Q: What is the target, and where does the binder sit?

A: It is a YopX domain-containing protein from the Parcubacteria group. The site combines helices, strands and loops, with hydrophobic side chains among many charged ones. Every structure and effect described here is a prediction, and none rests on a binding measurement.

Q: The target sequence is: MKTIRTKSTKKGRDVSIVGEPINFRGIIYAPVNEQGVIFLFSKVHDDLGIKIEGIQQAYPDARGRRFNGRGWVEERIEFEYKASDFQTHGHDIEKCDIIVCWINDWQDCPIEVIELKNIIKEISK

The starting 93-residue minibinder is: SELSPRERRIMRLFRARLRSRAARREEAAAEEGGGSSSEAIRAFFNDEATAADMAFFRRMLRRNLGEDSESFRRLSRLIERELRERFDAALRQ

The predicted pose of the binder on its target:
């Protein structure tokens, strides 16, 4: 399995770098990439009332459902390390309902952004 | 004080977003030399992004509550109260 990591060199070999300690539901360190964001989201989606119906390789990354008071509405979800990576990747904002990220650096984003860094703090209160 | 589970989840999202925005304003104030928390507070409450957040949350409330006007009114009042409390707390600093 290929892991994407922030690289550091020690005596001519690559070593893994980890994120800040979060100690949240069996996850010791914060995400450092999109895969880490997906994994952390798997631990919190129920707390947010978002059912996950599927994960796919194509954009958008996931199909979810959220109750709106009358029924369960489809939510198209994209995962990013930083919210602004969505724009860099050239994703069509009209085909996505929610960006889930570790860091929200896109303050005027026109769609919903769920920043996991602060979600886990609110859950842990 | 009798929020439904769904209403609690919506408020969790709201509070997480407010926490994120408050942290970014504190970081911006520190980068400017940390000279005035009053400038950070004024930026927070006069910021176009804060106004956009309120508009976004009102849209999110309508989408998530549908035509449940009681829940919409209840959550709208809570959001307004929490913003006022944050503003009042910031002025005491």
């Amino acid at each position: 399995m290929k892991t994407i990591r922030t690289k550091s060199t020690k005596k001519g070999r690559d070593v893994s770098i980890v994120g800040e300690p979060i100690n949240f539901r069996g996850i010791i360190y914060a995400p450092v990439n999109e895969q880490g964001v997906i994994f952390l989201f798997s631990k919190v989606h129920d707390d947010l009332g978002i059912k996950i119906e599927g994960i796919q390789q194509a954009y958008p990354d996931a199909r979810g459902r959220r109750f709106n008071g009358r029924g369960w509405v489809e939510e198209r979800i994209e995962f990013e390390y930083k919210a602004s990576d969505f724009q860099t990747h050239g994703h069509d904002i009209e085909k996505c309902d929610i960006i889930v990220c570790w860091i929200n650096d896109w303050q005027d984003c026109p769609i919903e952004v769920i920043e996991l860094k602060n979600i886990i703090k609110e859950i842990s209160k | 004080s009798e929020l439904s589970p769904r209403e609690r989840r919506i408020m969790r999202l709201f509070r997480a977003r407010l926490r994120s925005r408050a942290a970014r304003r504190e970081e911006a104030a520190a980068e400017e030399g940390g000279g005035s928390s009053s400038e950070a507070i004024r930026a927070f409450f006069n910021d176009e992004a804060t106004a956009a957040d309120m508009a976004f949350f009102r849209r999110m409330l309508r989408r998530n509550l549908g035509e449940d006007s009681e829940s919409f009114r209840r959550l709208s009042r809570l959001i307004e109260r929490e913003l006022r409390e944050r503003f009042d707390a910031a002025l005491r600093q």

How do they meet?

A: Binder helix 1 runs along the target's Leu48, Ile114, Ile119 and Ile123, with polar contacts to Gln107, Glu115 and Glu122. Binder helix 3 reaches the target's Arg66 and Glu75.

Q: The first design changes binder Arg6 to Lys and Phe56 to Met. Arg6 grazes target residues Phe67 to Gly69, and Phe56 brushes Ile111 and Glu112. What happens?

A: The pair underperforms in silico. The complex cannot be placed with confidence, and such light original contacts do not explain why.

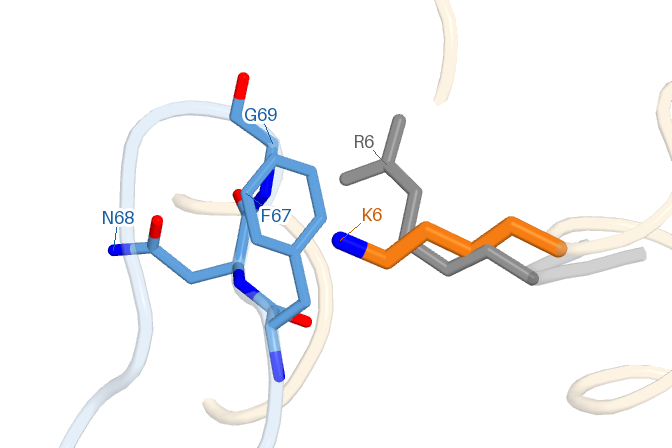
Binder Arg6 to Lys, overlaid on the earlier pose, with the old side chain gray, the new one orange, and target Phe67, Asn68 and Gly69 blue. Each close-up shows one of several predicted models, with close polar atoms joined by dashes; some don't hold up in repeat predictions, and the text doesn't count them.

Q: What about Asp88 to Ala, in binder helix 4, with no lasting target contact?

A: Predicted affinity increases, and this becomes the running best. Ala88 is also away from the target. Elsewhere, binder Arg63 no longer sits near the like-charged target Arg66, and binder Gly66 loses its backbone hydrogen bond to Asn68. Alanine suits helices, so the benefit may come through the binder's fold.

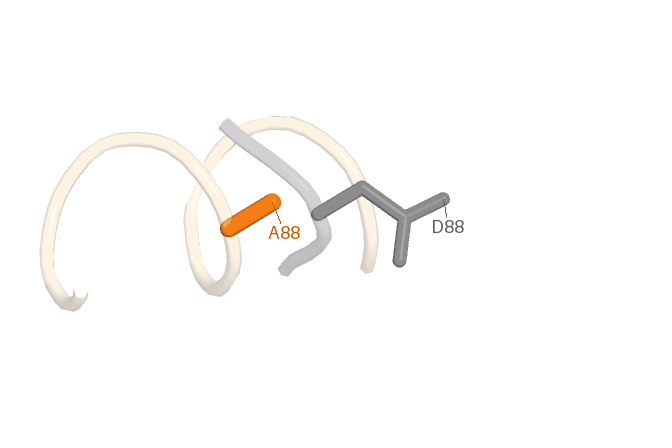
Binder Asp88 to Ala, with no target residue near enough to show.

Q: Next are binder Arg12 to Leu and Met60 to Ile. Arg12 hydrogen-bonds to the target's Asp47 backbone and rests on Leu48 and Ile123, while Met60 lies against Glu112.

A: This is computed to be favorable, and both mutations are kept. Leu12 nestles among the target's Asp47, Leu48, Glu122 and Ile123, while Ile60 makes no persistent contact here. Leucine plausibly suits this partly hydrophobic patch, though its share of the gain is not isolated.

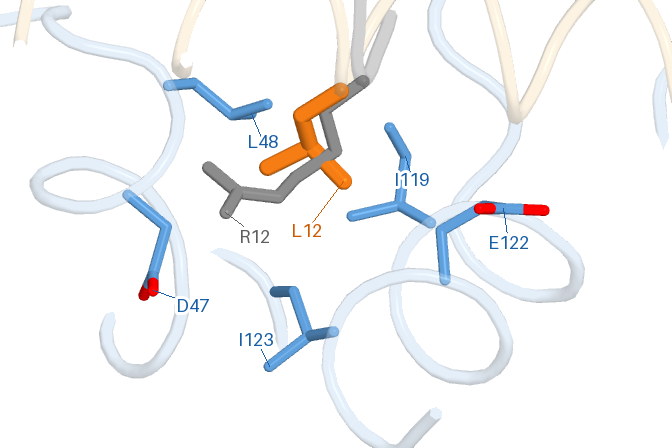
Binder Arg12 to Leu beside target Asp47, Leu48, Ile119, Glu122 and Ile123.

Q: And binder Leu13 to Phe with Ser20 to Ala? Leu13 contacts the target's Leu48 and Ile114, and Ser20 hydrogen-bonds to Glu115.

A: Predicted affinity decreases sharply. Phe13 meets Glu112 and Ile114, and both it and binder Leu12 lose Leu48. Ala20 only skims Glu115 and Asn118. The ring may pry the helix away, and the missing hydroxyl could add to the cost.

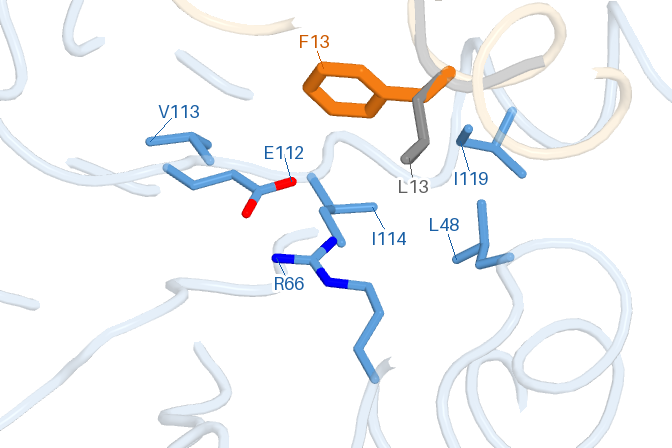
Binder Leu13 to Phe among target Leu48, Glu112, Ile114 and Ile119.

Q: Binder Asn64, in helix 3, just reaches the target's Asn68 at this stage. What does Asn64 to Ser do?

A: It is predicted to be harmless but no help, so it is not kept. Ser64 grazes Asn68 and Gly69, trading one faint polar contact for another.

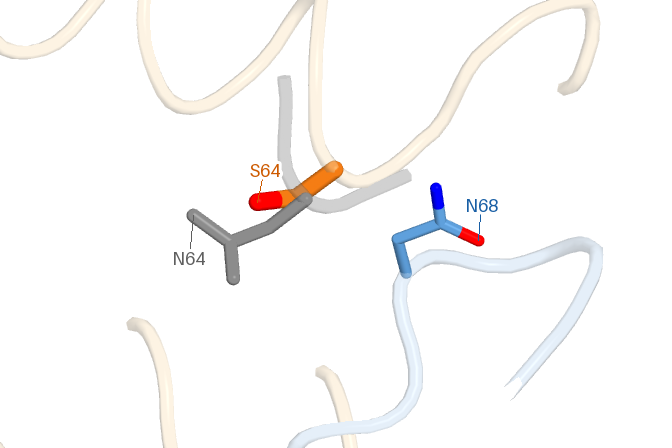
Binder Asn64 to Ser near target Asn68.

Q: How about binder Ser38 to Ala in helix 2 and Asp68 to Glu in a loop, both clear of the target?

A: Predicted affinity is essentially unchanged, and the running best stands. Neither new side chain engages the target.

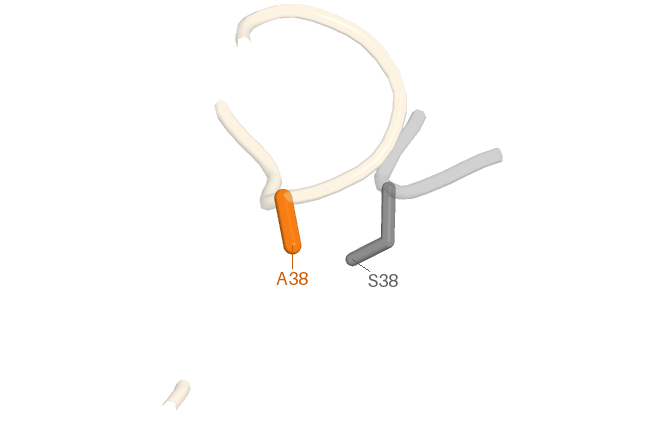
Binder Ser38 to Ala, with the old binder overlaid on the new pose and no target residue in range.

Q: Now binder Arg9 to Tyr and Arg15 to Gln. Arg9 lies across the target's Asp47, Leu48 and Gly49, and Arg15 leans on Glu122.

A: These are predicted to diminish binding greatly. No reliable arrangement emerges. Long, flexible, positive side chains may suit these acidic surroundings, but either mutation could be responsible.

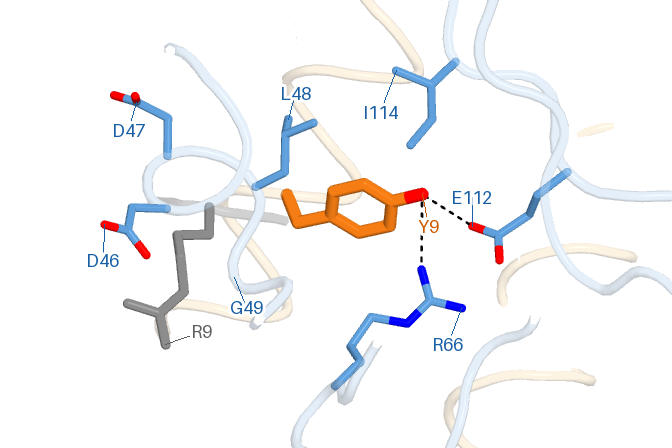
Binder Arg9 to Tyr near target Asp46, Asp47, Leu48 and Gly49.

Q: What of binder Leu13 to Tyr with Arg63 to Ile? Leu13 sits against the target's Leu48 and Ile114, and Arg63 currently has no stable partner.

A: The design underperforms badly in silico. Its position on the target is uncertain. Together with the phenylalanine result, this suggests that position 13 lacks room for a ring, although each came with another mutation.

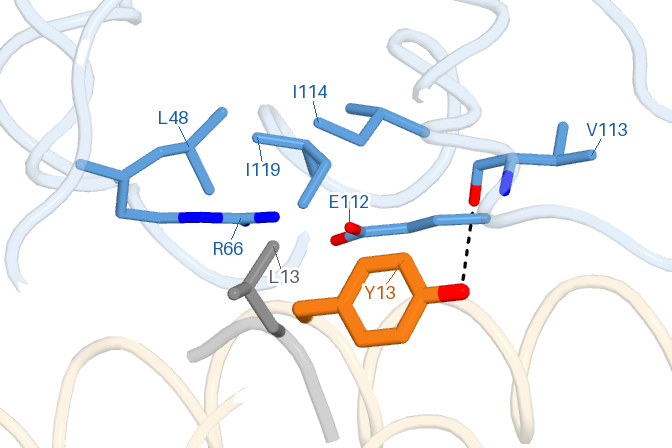
Binder Leu13 to Tyr among target Leu48, Glu112, Ile114 and Ile119.

Q: Then come binder Glu2 to Pro, in the opening loop, and Phe44 to Val, in helix 2. Neither holds on to the target.

A: Together they are predicted to boost binding, and both join the running best. They stay outside the interface, while binder Ser20 gains a hydrogen bond to the target's Gln107 and binder Arg9 loses contact with Asp47. The effect seems indirect, perhaps a shift in how the helices settle.

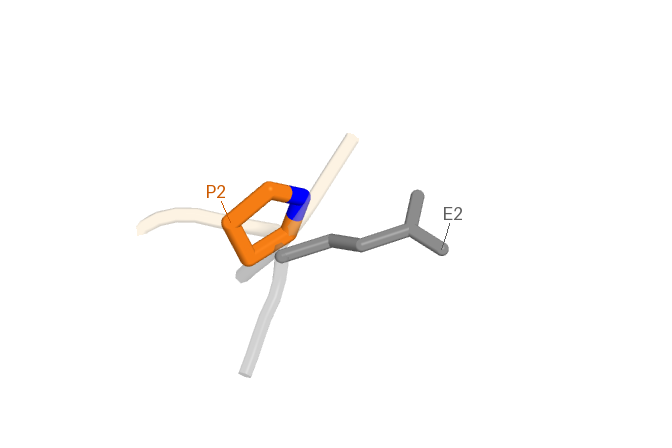
Binder Glu2 to Pro, with no target residue close by.

Q: What if binder Ala23 to Asp accompanies Asn64 to Ser? Ala23 is off the target, and Asn64 brushes Asn68.

A: The computed effect is neutral, and neither is retained. Asp23 hydrogen-bonds to the target's Asn118 but approaches the negative Glu115, effects that may cancel. Ser64 still grazes Asn68. Binder Arg6 also gains contact with Gly69, and Arg24 bonds to the Asn104 backbone.

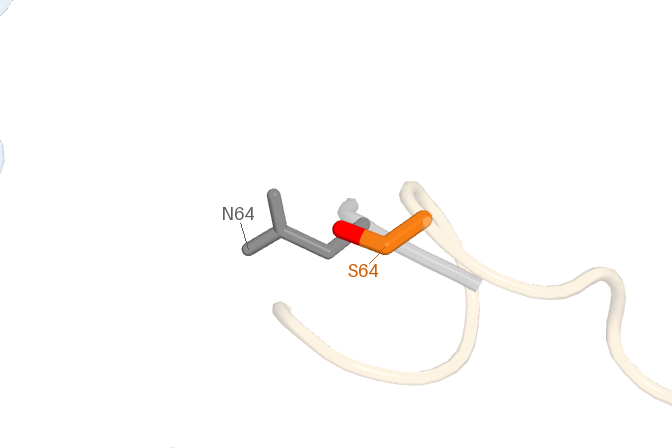
Binder Asn64 to Ser, with no target residue close enough to draw.

Q: Consider binder Arg24 to Ala and Phe56 to Gln. Arg24 rests against the target's Gln107, which Phe56 now touches lightly.

A: This outperforms the running best in silico and replaces it. Ala24 keeps the Gln107 contact, Gln56 hydrogen-bonds to that residue's backbone, and binder Arg9 regains Asp47. An amide can satisfy an exposed loop backbone as phenylalanine or methionine cannot, which may explain part of the gain.

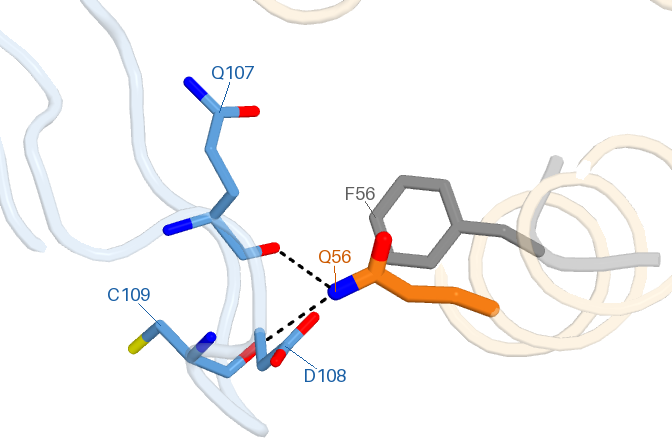
Binder Phe56 to Gln beside target Gln107, Asp108 and Cys109.

Q: And binder Arg6 to Asn with Ala23 to Asp? Arg6 skims the target's Phe67 to Gly69, and Ala23 has no regular contact.

A: That is computed to be unfavorable. Asn6 only brushes Phe67. Asp23 bonds to Asn118 and forms a salt bridge with Lys117, but lies near Glu115. Binder Gln56 loses its hydrogen bond, and binder Arg17 switches from the Val113 backbone to that of Gln107. Those shifts may outweigh the new contacts.

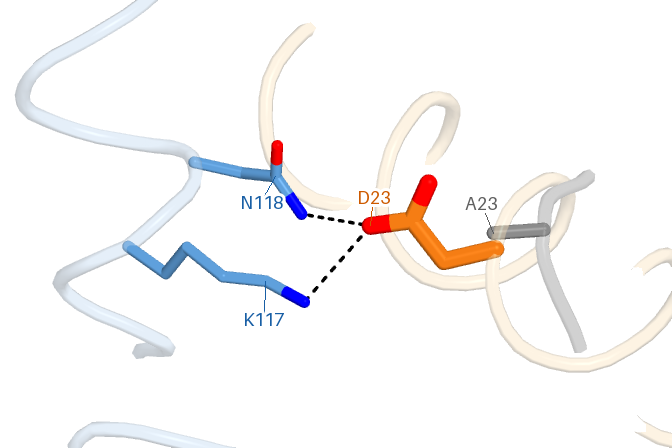
Binder Ala23 to Asp near target Lys117 and Asn118.

Q: Next, the binder's own Asp47 to Pro, plus Asn64 to Ser. This Asp47 is away from the target, while Asn64 now hydrogen-bonds to the target's Arg66.

A: The combination is predicted to be harmful. Pro47 stays out of contact, Ser64 merely grazes Asn68, and binder Arg17 again trades Val113 for Gln107. Serine was tolerated when there was no Arg66 bond to lose, so that loss may matter. Proline could also distort helix 3.

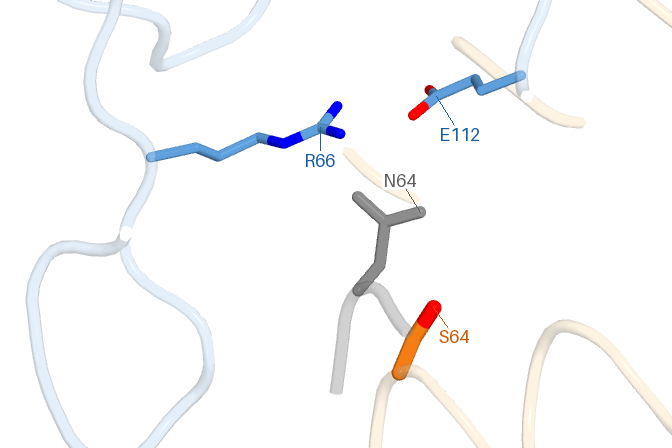
Binder Asn64 to Ser near target Arg66 and Glu112.

Q: What about binder Ala23 to Asp with Glu27 to Arg? Neither helix 1 residue has a settled target contact.

A: Predicted affinity decreases. Asp23 again bonds to Asn118 close to Glu115, and Arg27 just reaches Asn104 and Asp105. Binder Arg15 nears the like-charged Lys125, while Arg17 loses its bond to Val113 and Gln56 its bond to Gln107. Asp23 may unsettle the arrangement that Gln56 depends on.

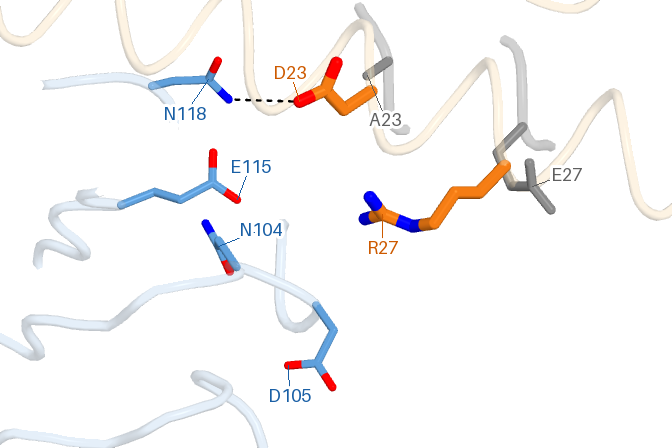
Binder Ala23 to Asp and Glu27 to Arg near target Asn104, Asp105, Glu115 and Asn118.

Q: How do binder Arg6 to Gln and Arg19 to Ala fare? Arg6 grazes the target's Phe67 loop. Arg19 contacts Asn118 and Lys121 and forms a salt bridge with Glu122, close to the positive Lys125.

A: They perform about equally with the running best in silico, and are not adopted. Gln6 hydrogen-bonds to the Phe67 backbone, Ala19 keeps only Asn118, and binder Arg86 comes near Lys125. The new bond and the removal of Arg19's repulsion may offset the lost salt bridge.

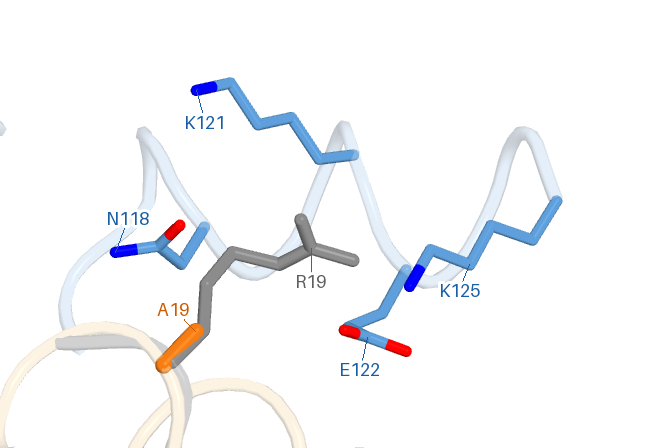
Binder Arg19 to Ala beside target Asn118, Lys121, Glu122 and Lys125.

Q: And binder Ala16 to Tyr with Arg19 to Tyr? Ala16 fits against the target's Asn118 and Ile119, and Arg19 has the contacts just described.

A: These are computed to be strongly unfavorable. The binder finds no dependable position. A ring probably cannot fit where alanine faces the target helix, though Tyr19 may contribute.

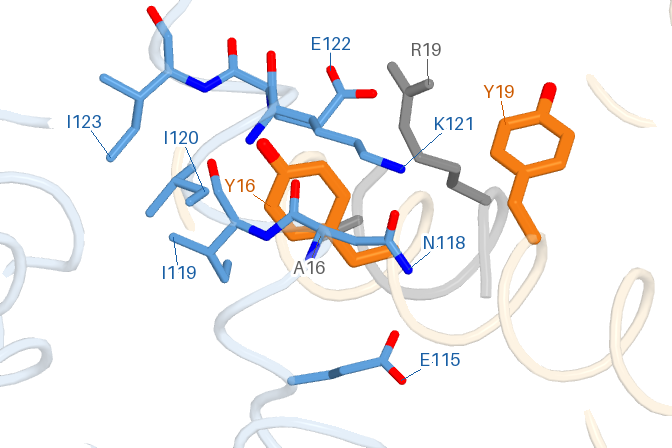
Binder Ala16 to Tyr and Arg19 to Tyr, overlaid on the earlier pose, near target Asn118, Ile119, Lys121 and Glu122.

Q: What about binder Ala16 to Leu with Leu65 to Arg? Ala16 meets the target's Asn118 and Ile119, and Leu65, in helix 3, brushes Asn68.

A: A large drop in affinity is predicted. Again the placement is unreliable. Crowding at position 16 would fit both leucine and tyrosine, but Arg65 might also disturb the binder's fold.

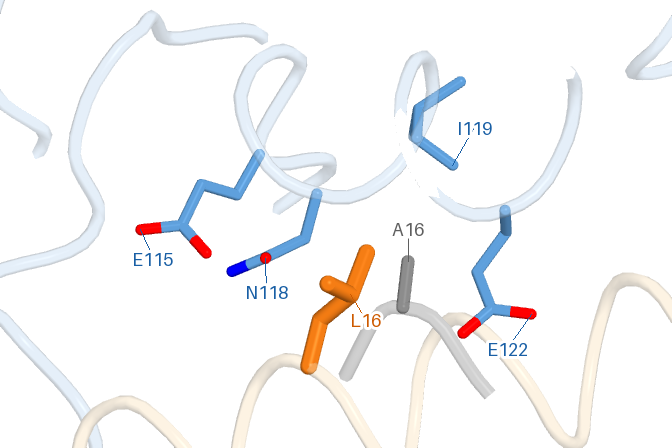
Binder Ala16 to Leu, overlaid on the earlier pose, near target Glu115, Asn118, Ile119 and Glu122.

Q: Which design is best overall?

A: The one combining Glu2 to Pro, Arg12 to Leu, Arg24 to Ala, Phe44 to Val, Phe56 to Gln, Met60 to Ile and Asp88 to Ala. It far outperforms the start in silico, with a confidently predicted interface.

Its sequence is: SPLSPRERRIMLLFRARLRSRAAAREEAAAEEGGGSSSEAIRAVFNDEATAADMAQFRRILRRNLGEDSESFRRLSRLIERELRERFAAALRQ

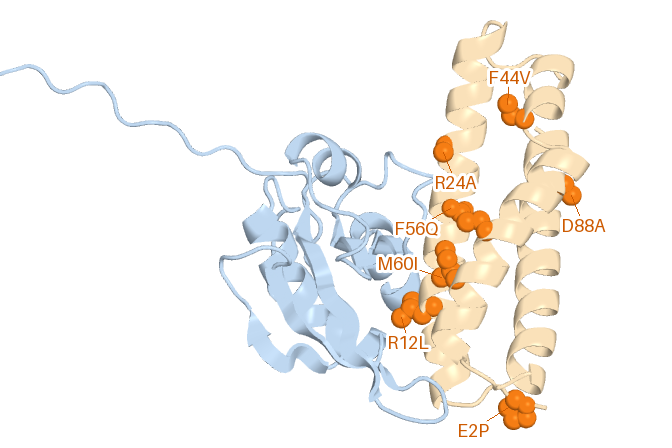
The final complex, with the target pale blue, the binder pale orange and side chains that differ from the start as orange spheres.

Q: So what does this target want from a binder?

A: The predictions favor a close-fitting helix 1, with leucines at 12 and 13 covering the target's Leu48, Ile114 and Ile123, and a small alanine at 16 against Asn118 and Ile119. Around them, they favor arginines at 9 and 15 beside Asp47 and Glu122, Arg17 bonding to the Val113 backbone, and Ser20 bonding to Gln107 and Glu115. From helix 3, the preferred design offers amides, Gln56 to the Gln107 backbone and Asn64 to Arg66, plus Arg63 for salt bridges with Glu75 and Glu112. Binder positions away from the interface can matter too.

The predictions argue against rings at 9 or 13, bulk at 16 and proline at binder position 47, and show no net benefit from aspartate at 23 near Glu115. Because these mutations came in pairs, each preference remains an inference.